Target, a bacterial acyl carrier protein: MTKEELEEWIVQRVARELSVPPDHIDVSIPLAGLGLDSAQAVALTGELEDLLKRRISPTVVYEHPTISRLAAHLAAVEEPEPGR

Starting nanobody, numbered sequentially rather than by an antibody scheme: QVQLVESGGGLVQAGGSLKVSCAASGRTFGIIETAWFRQAPGKEREFVSGINYSGKTNYADSVKGRFTISRDNTKNTVSLQMDSLKPEDTAVYYCAAIVNTAEDPDDKDYDTYWGQGTQVTVSS

The two are predicted to dock like this:
Amino acid sequence: MTKEELEEWIVQRVARELSVPPDHIDVSIPLAGLGLDSAQAVALTGELEDLLKRRISPTVVYEHPTISRLAAHLAAVEEPEPGR
Amino acid sequence: QVQLVESGGGLVQAGGSLKVSCAASGRTFGIIETAWFRQAPGKEREFVSGINYSGKTNYADSVKGRFTISRDNTKNTVSLQMDSLKPEDTAVYYCAAIVNTAEDPDDKDYDTYWGQGTQVTVSS
């Protein structure tokens, strides 16, 4: 998925969690600043694992804490690296 | 800039208790969330517990009911009380903080700071 597709998916998911319209979600502020707690943010990584069919460390939401940075990072990290 | 220093690690017998602390210094008013992670040898770093700006706490299933996170805003310290410790809790414990580092008030420039870790060893 592209950065733009991931960003939109995450925006829709966060908007649903917070019960707000998607266009109220600022992709440039951290998930914590939007009102998600750590458990909700970590749960989001599990949902992204299912979407992208790859392992995603729960630290990723702390290393890339905004929707924009998270989407950019996940789009840049392509396929799993077998035999790494 | 924010610096995080963990302390309170050590050796404890299974069933025992230990408290680790994460002291923040520098631009601590920009901290919006603090969390504990741990990493055992040969394993990925895993989430343990977090506390957000509003004081809401959360825990990984593996530690729920045994660990308690708390924050002391007067000392800029986040602590993790670890009770009923098991050998599988043996790890280096790291704290992490999400901080708004923007110099310009119109900018949003968030970054994540990590401490260097404190070793917790639980013997059987």
């Amino acid at each position: 998925m592209t950065k733009e597709e991931l960003e939109e998916w995450i925006v829709q998911r966060v908007a649903r969690e917070l019960s707000v319209p998607p266009d109220h979600i600022d992709v440039s502020i951290p998930l914590a600043g939007l009102g998600l707690d750590s458990a909700q943010a970590v749960a989001l990584t599990g949902e992204l694992e299912d979407l992208l069919k790859r392992r995603i460390s729960p630290t990723v939401v702390y290393e890339h804490p905004t929707i924009s940075r998270l989407a950019a990072h996940l789009a840049a990290v392509e396929e799993p690296e077998p035999g790494r | 800039q924010v610096q995080l220093v963990e302390s309170g690690g050590g050796l404890v017998q299974a069933g025992g208790s230990l408290k680790v602390s994460c002291a923040a210094s520098g631009r601590t008013f920009g901290i919006i969330e603090t969390a504990w992670f741990r990493q055992a040898p040969g394993k990925e770093r895993e989430f343990v517990s977090g506390i957000n700006y509003s004081g809401k706490t959360n825990y990984a299933d593996s530690v729920k009911g045994r660990f308690t996170i708390s924050r002391d805003n007067t000392k800029n310290t986040v602590s993790l009380q670890m009770d009923s410790l098991k050998p599988e809790d043996t790890a280096v414990y790291y704290c992490a903080a999400i901080v708004n580092t923007a110099e310009d008030p119109d900018d949003k420039d968030y970054d994540t700071y990590w401490g260097q870790g404190t070793q917790v060893t639980v013997s059987s």

All structures here are computed models, and the binding outcomes are predictions drawn from them, not measurements.

## Round 1: CDR2 and CDR3

With N58K + D111E, the modelled interaction gets weaker than in the starting design. Binder Asn58 normally lies against target Ser38 and Ala39, hydrogen bonding to the Ala39 backbone, while binder Asp111 only grazes target Arg69. The variant cannot be placed reliably. A long lysine may fit poorly so near the target backbone, but neither change is tested alone.

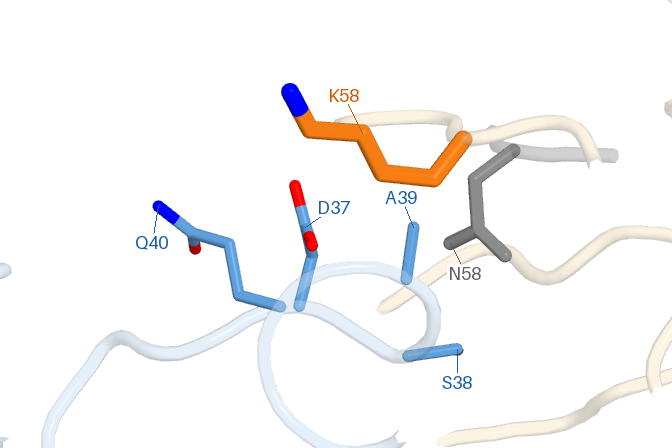
N58K beside target Asp37, Ser38, Ala39 and Gln40, with the old side chain gray, the new one orange and target residues blue. Only one of the repeated predictions is pictured each time, with dashes for its possible hydrogen bonds; the text follows the consensus of the predictions, so the two can differ.

## Round 2: CDR1 and CDR3

E33D + T112N is expected to give a stronger binder and becomes the current lead. The shorter binder Asp33 keeps hydrogen bonds to target Ser38 and Tyr62, though not to the Ser38 backbone. Binder Asn112 gives up threonine's bond to the target Tyr62 backbone but touches Glu63 as well as Tyr62. These contacts do not readily explain the gain.

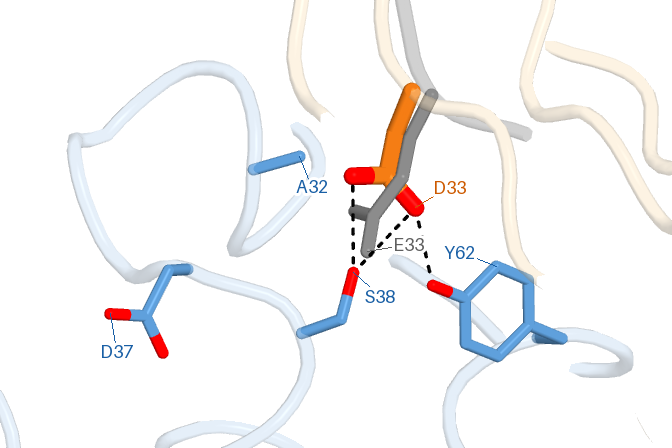
E33D with target Ala32, Asp37, Ser38 and Tyr62.

## Round 3: Position 52

N52I leaves the modelled interaction about as strong as before and is not kept. In CDR2, Asn52 has no consistent partner, whereas isoleucine reaches target Ala32. Binder Asn58 also gains a hydrogen bond to target Asp37, so added contacts alone do not guarantee progress.

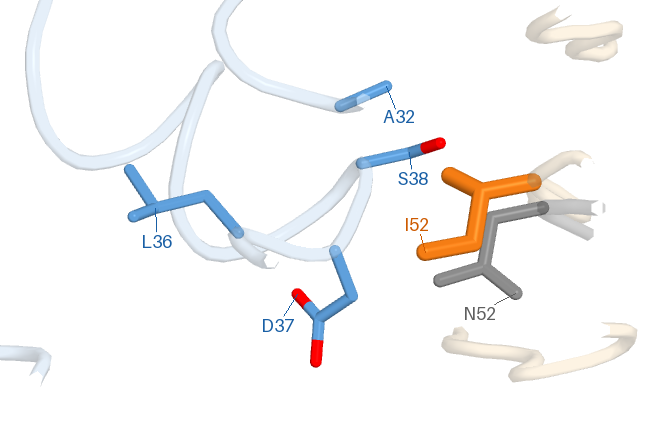
N52I near target Ala32, Leu36, Asp37 and Ser38.

## Round 4: Phenylalanines in CDR3

I98F + Y110F is expected to make a weaker binder. In the current lead, Ile98 rests on target Pro30, Tyr62 and Pro65, while binder Tyr110 meets Pro30 and bonds through its backbone to target Arg69. No dependable arrangement emerges for the variant. A ring at 98 might crowd the patch, though losing the hydroxyl at 110 could also matter.

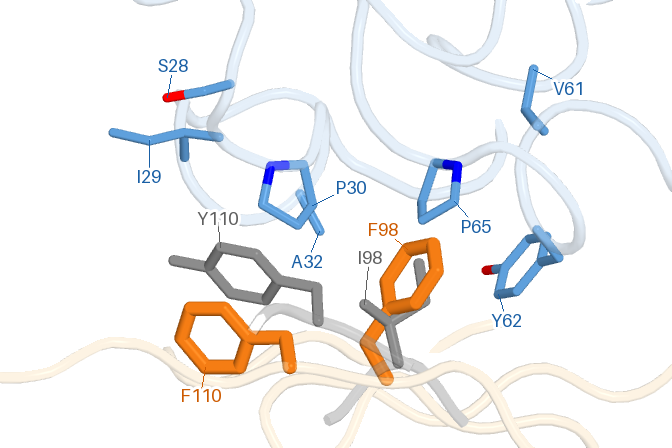
I98F + Y110F laid onto the earlier design's pose, near target Ile29, Pro30, Tyr62 and Pro65.

## Round 5: Position 58

N58S makes the modelled interaction much stronger and is carried forward. Like asparagine, this CDR2 serine sits against target Asp37 and Ala39, but it hydrogen bonds to the backbone of Ser38 as well as Ala39. The shorter side chain probably sets its hydroxyl at a good distance from this stretch of target backbone.

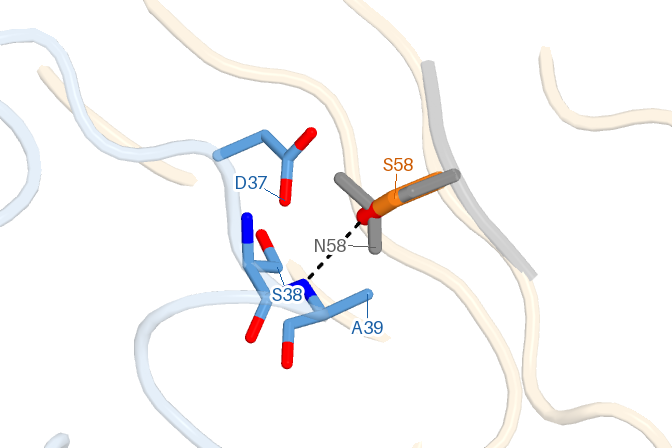
N58S against target Asp37, Ser38 and Ala39.

## Round 6: Positions 98 and 108

After I98L + K108Y, the modelled interaction is much weaker. Binder Leu98 retains target Pro30 and Pro65 but loses Tyr62, and binder Tyr108 finds no lasting partner where lysine lay against target Ile29. Either loss in CDR3 could contribute. Leucine matches isoleucine in size, but its different branching can alter what it reaches.

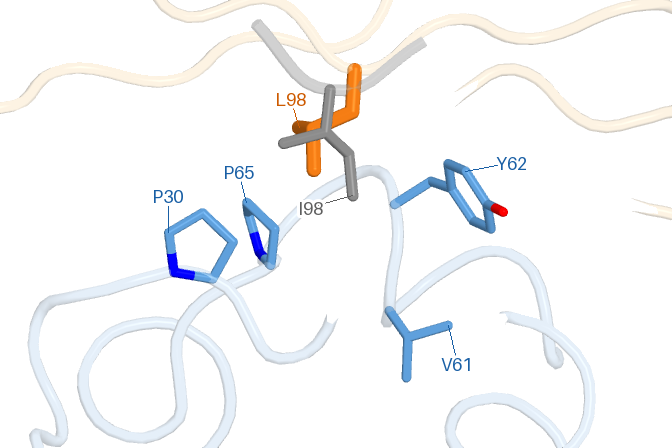
I98L among target Pro30, Val61, Tyr62 and Pro65.

## Round 7: Positions 58 and 110

A much weaker binder is expected from S58N + Y110F. Binder Asn58 still touches target Asp37 and Ala39 but lacks serine's hydrogen bonds to the target backbone. Binder Phe110 keeps target Pro30 and the bond to Arg69 while losing Ile29. Round 5 suggests that removing the serine accounts for much of the drop.

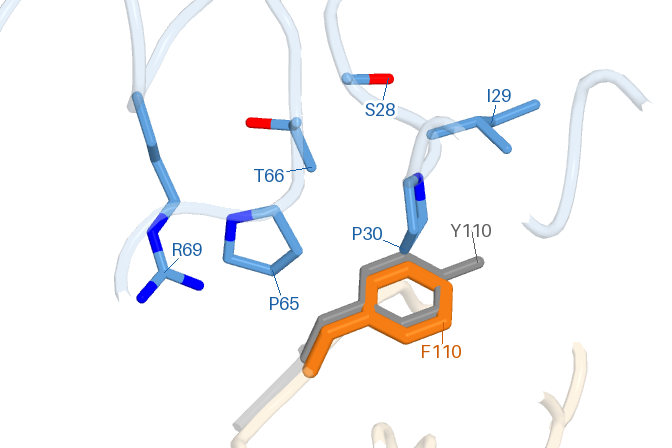
Y110F with target Ile29, Pro30, Pro65 and Arg69.

## Round 8: Lysine to arginine

K56R + K108R strengthens the modelled interaction, and both changes join the current lead. In CDR2, Arg56 preserves lysine's salt bridge to target Asp37. In CDR3, Arg108 stays against target Ile29 and adds a salt bridge to Asp26 and a hydrogen bond to Ser28. Arginine's broad charged group can serve several partners, which may suit these acidic loops. The new contacts are at 108, but the gain belongs to the pair.

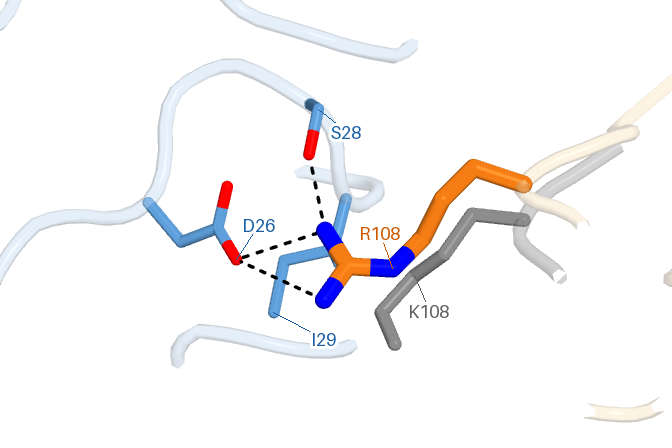
K108R beside target Asp26, Ser28 and Ile29.

## Round 9: Position 52 again

N52I is now expected to give a stronger binder and is kept. Binder Asn52 only skims target Ala32, Leu36 and Asp37, whereas isoleucine settles against Ala32 and Asp37. Binder Arg56 also gains a hydrogen bond to target Gln40. The same change is neutral in round 3, so its value appears to depend on the intervening changes, perhaps Arg56 or Ser58 in the same loop.

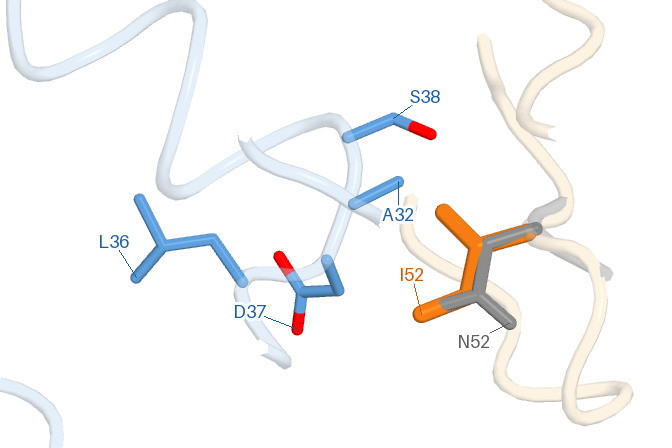
N52I with target Ala32, Leu36, Asp37 and Ser38.

## Round 10: Positions 58 and 108

The modelled interaction gets much weaker with S58K + R108H, and the variant has no trustworthy placement. The pair replaces both the serine that bonds to the backbone of target Ser38 and Ala39 and the arginine that pairs with target Asp26. Lysine is probably too long for the first role, and histidine, shorter and mostly neutral, may be ill suited to the second.

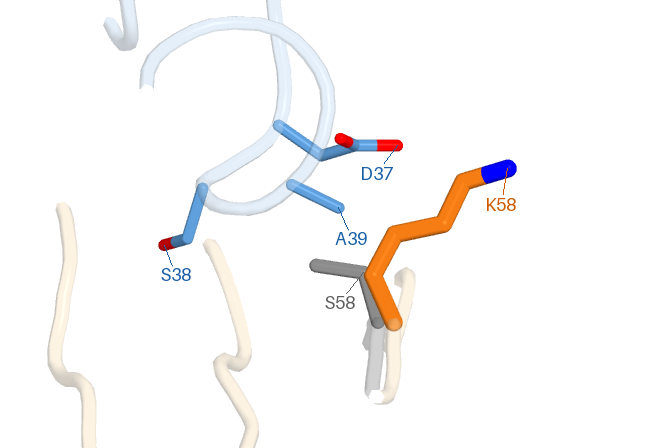
S58K beside target Asp37, Ser38 and Ala39.

## Round 11: Position 96

A96E is expected to be a much weaker binder. This CDR3 position touches target Tyr62 with either side chain, but binder Ile32 loses target Ala32, and binder Trp114 loses its hydrogen bond to target Glu63. A larger, negatively charged residue near Tyr62 and Glu63 plausibly disturbs the surrounding fit.

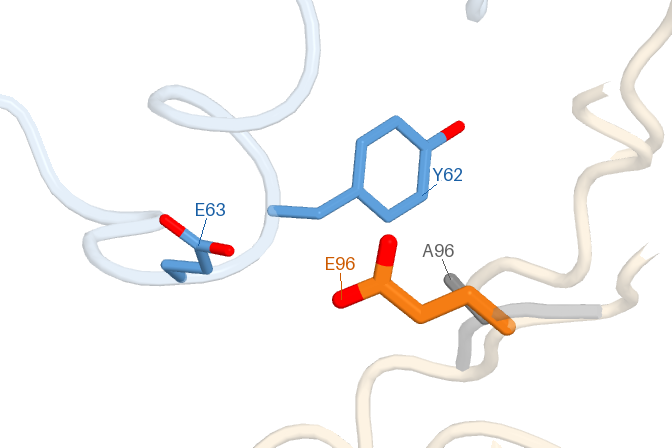
A96E next to target Tyr62 and Glu63.

## Round 12: Positions 35 and 110

A35F + Y110F greatly weakens the modelled interaction. In the current lead, Ala35 of CDR1 sits against target Tyr62, and binder Tyr110 covers target Ile29 and Pro30. The variant's position is too uncertain to read contacts from. Where a methyl group already reaches Tyr62, a phenyl ring may lack room, although Y110F could share the blame.

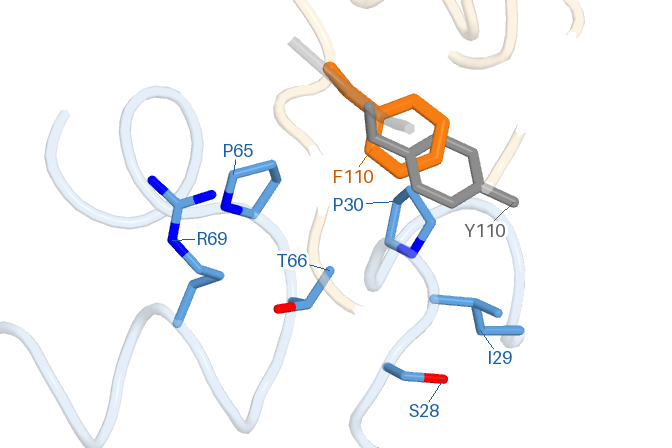
Y110F near target Ile29, Pro30, Pro65 and Arg69.

## Round 13: Leucines in CDR2

With I51L + I52L, the design is expected to be a weaker binder. Binder position 51 still only brushes target Ser38, and 52 still meets target Ala32 and Asp37. Farther off, binder Ala96 loses contact with target Tyr62. That hints at a shift in fit, but the local contacts offer no explanation.

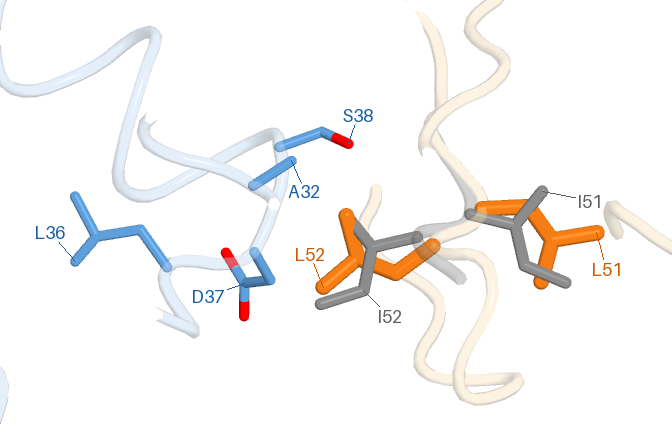
I51L + I52L beside target Ala32, Leu36, Asp37 and Ser38.

## Round 14: Position 112

N112D weakens the modelled interaction. The CDR3 aspartate touches target Tyr62 and Glu63 just as asparagine does, but puts a negative charge beside that glutamate, so repulsion is a likely cause. Elsewhere, binder Trp114 loses its bond to Glu63, and binder Ile32 and Ala96 part from target Ala32 and Tyr62, respectively.

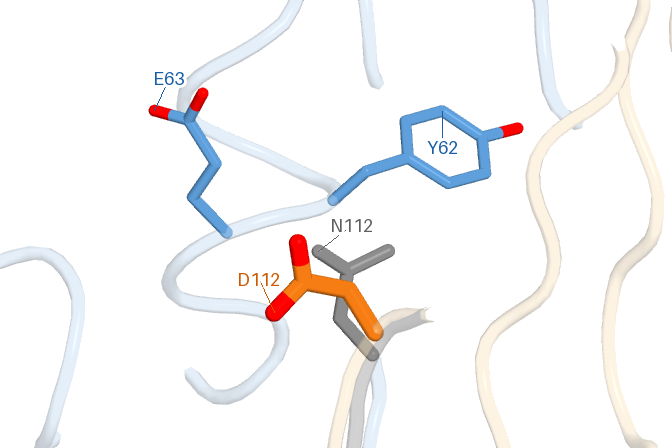
N112D against target Tyr62 and Glu63.

## Round 15: Positions 52 and 110

I52Y + Y110L is expected to yield a much weaker binder, and no convincing complex forms in the model. Tyrosine may be too bulky where binder Ile52 meets target Ala32 and Asp37. Leucine at 110 also removes the ring that lies over target Ile29 and Pro30. The two effects cannot be separated.

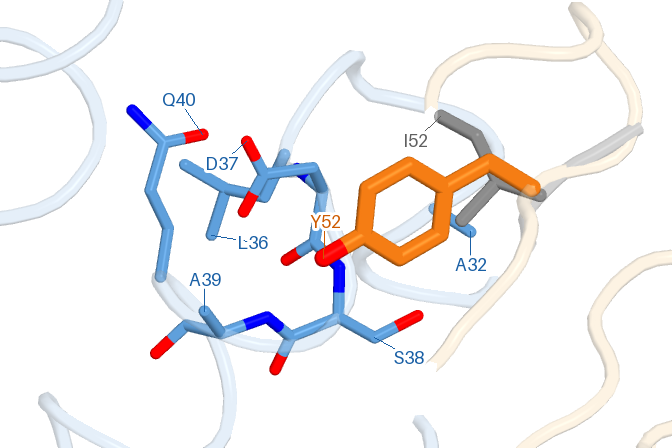
I52Y laid onto the earlier design's pose, near target Ala32, Leu36, Asp37 and Gln40.

## Round 16: Positions 53 and 58

Y53W + S58E leaves the modelled interaction much weaker, with no reliable placement. Both CDR2 side chains grow: Tyr53, which touches target Ala32, and Ser58, which bonds to the target backbone. Glutamate would bring length and a like charge next to target Asp37, though the tryptophan may contribute too.

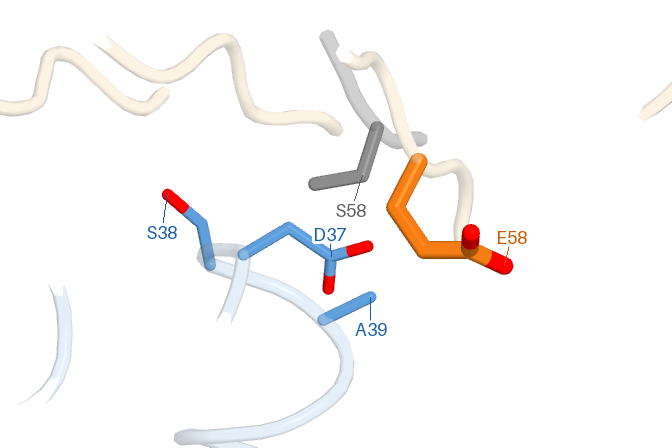
S58E near target Asp37, Ser38 and Ala39.

## Round 17: Positions 32 and 50

For I32V + G50L, the expectation is a much weaker binder whose contacts cannot be assigned. Valine trims a CDR1 side chain that rests on target Pro30 and Ala32. Leucine adds bulk in CDR2 where glycine just reaches target Ser38. Lost packing, crowding or both could be responsible.

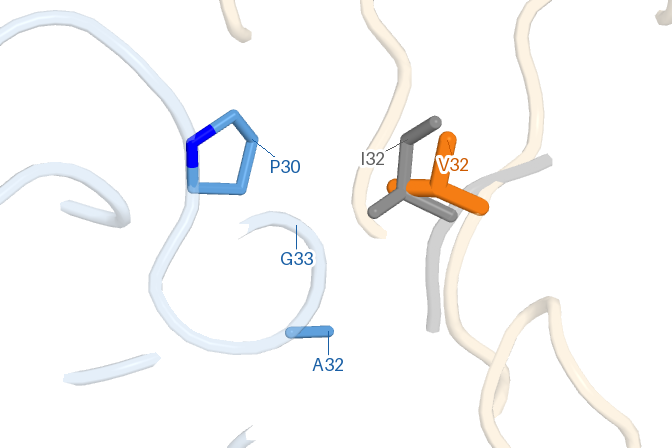
I32V laid onto the earlier design's pose, with target Pro30, Ala32 and Gly33.

## Round 18: Positions 52 and 112

I52D + N112V makes the modelled interaction much weaker. Binder Asp52 no longer holds target Ala32 or Asp37, and binder Arg56 loses its salt bridge to Asp37, possibly because the new acid repels that residue. Binder Val112 keeps target Tyr62 but trades Glu63 for Pro65. Binder Ile32 and Phe37 also lose target Ala32 and Pro58, respectively.

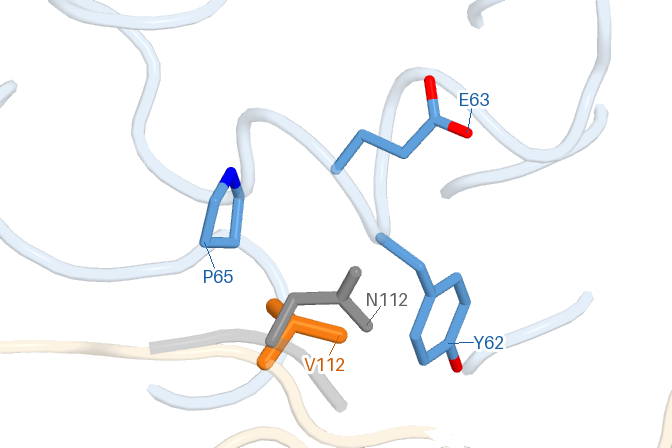
N112V with target Tyr62, Glu63 and Pro65.

## The final design

The best design comes from round 9. It carries E33D + N52I + K56R + N58S + K108R + T112N and is expected to be a much stronger binder than the start, with a confidently modelled interface.

Final sequence: QVQLVESGGGLVQAGGSLKVSCAASGRTFGIIDTAWFRQAPGKEREFVSGIIYSGRTSYADSVKGRFTISRDNTKNTVSLQMDSLKPEDTAVYYCAAIVNTAEDPDDRDYDNYWGQGTQVTVSS

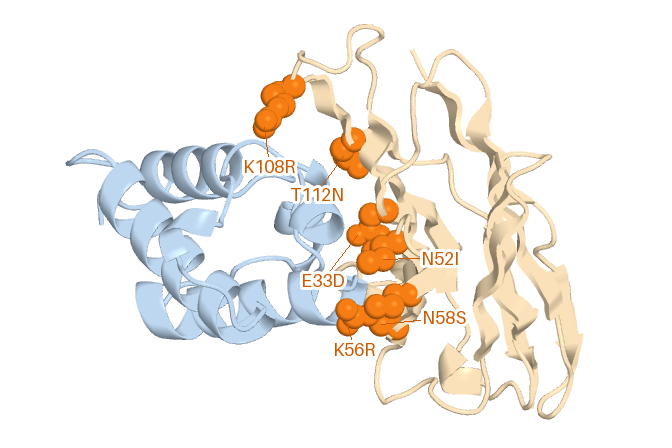
The whole final complex, with the target pale blue, the binder pale orange and side chains that differ from the start as orange spheres.

## What this target wants

Around target Asp37 to Gln40, the predictions favor a small hydrogen-bonding residue at binder position 58, where serine gives the clearest single gain. Alongside it they favor Arg56 for a salt bridge to Asp37 and, in that setting, nonpolar Ile52. Binder Arg108, introduced together with Arg56, answers another acid, target Asp26.

Target Tyr62 is the other centre of the interface. The favored design surrounds it with small Ala35 and Ala96, hydrophobic Phe37 and Ile98, hydrogen-bonding Asp33 and neutral Asn112. Binder Ile32 and Tyr110 cover target Pro30, though neither is changed in isolation.

The predictions disfavor acids at binder positions 96 and 112, near target Tyr62 and Glu63. On the less direct evidence of paired changes, they also disfavor acids at 52 and 58, long side chains at 58, extra bulk at 35, 50, 52 and 98, and treating leucine as a substitute for isoleucine.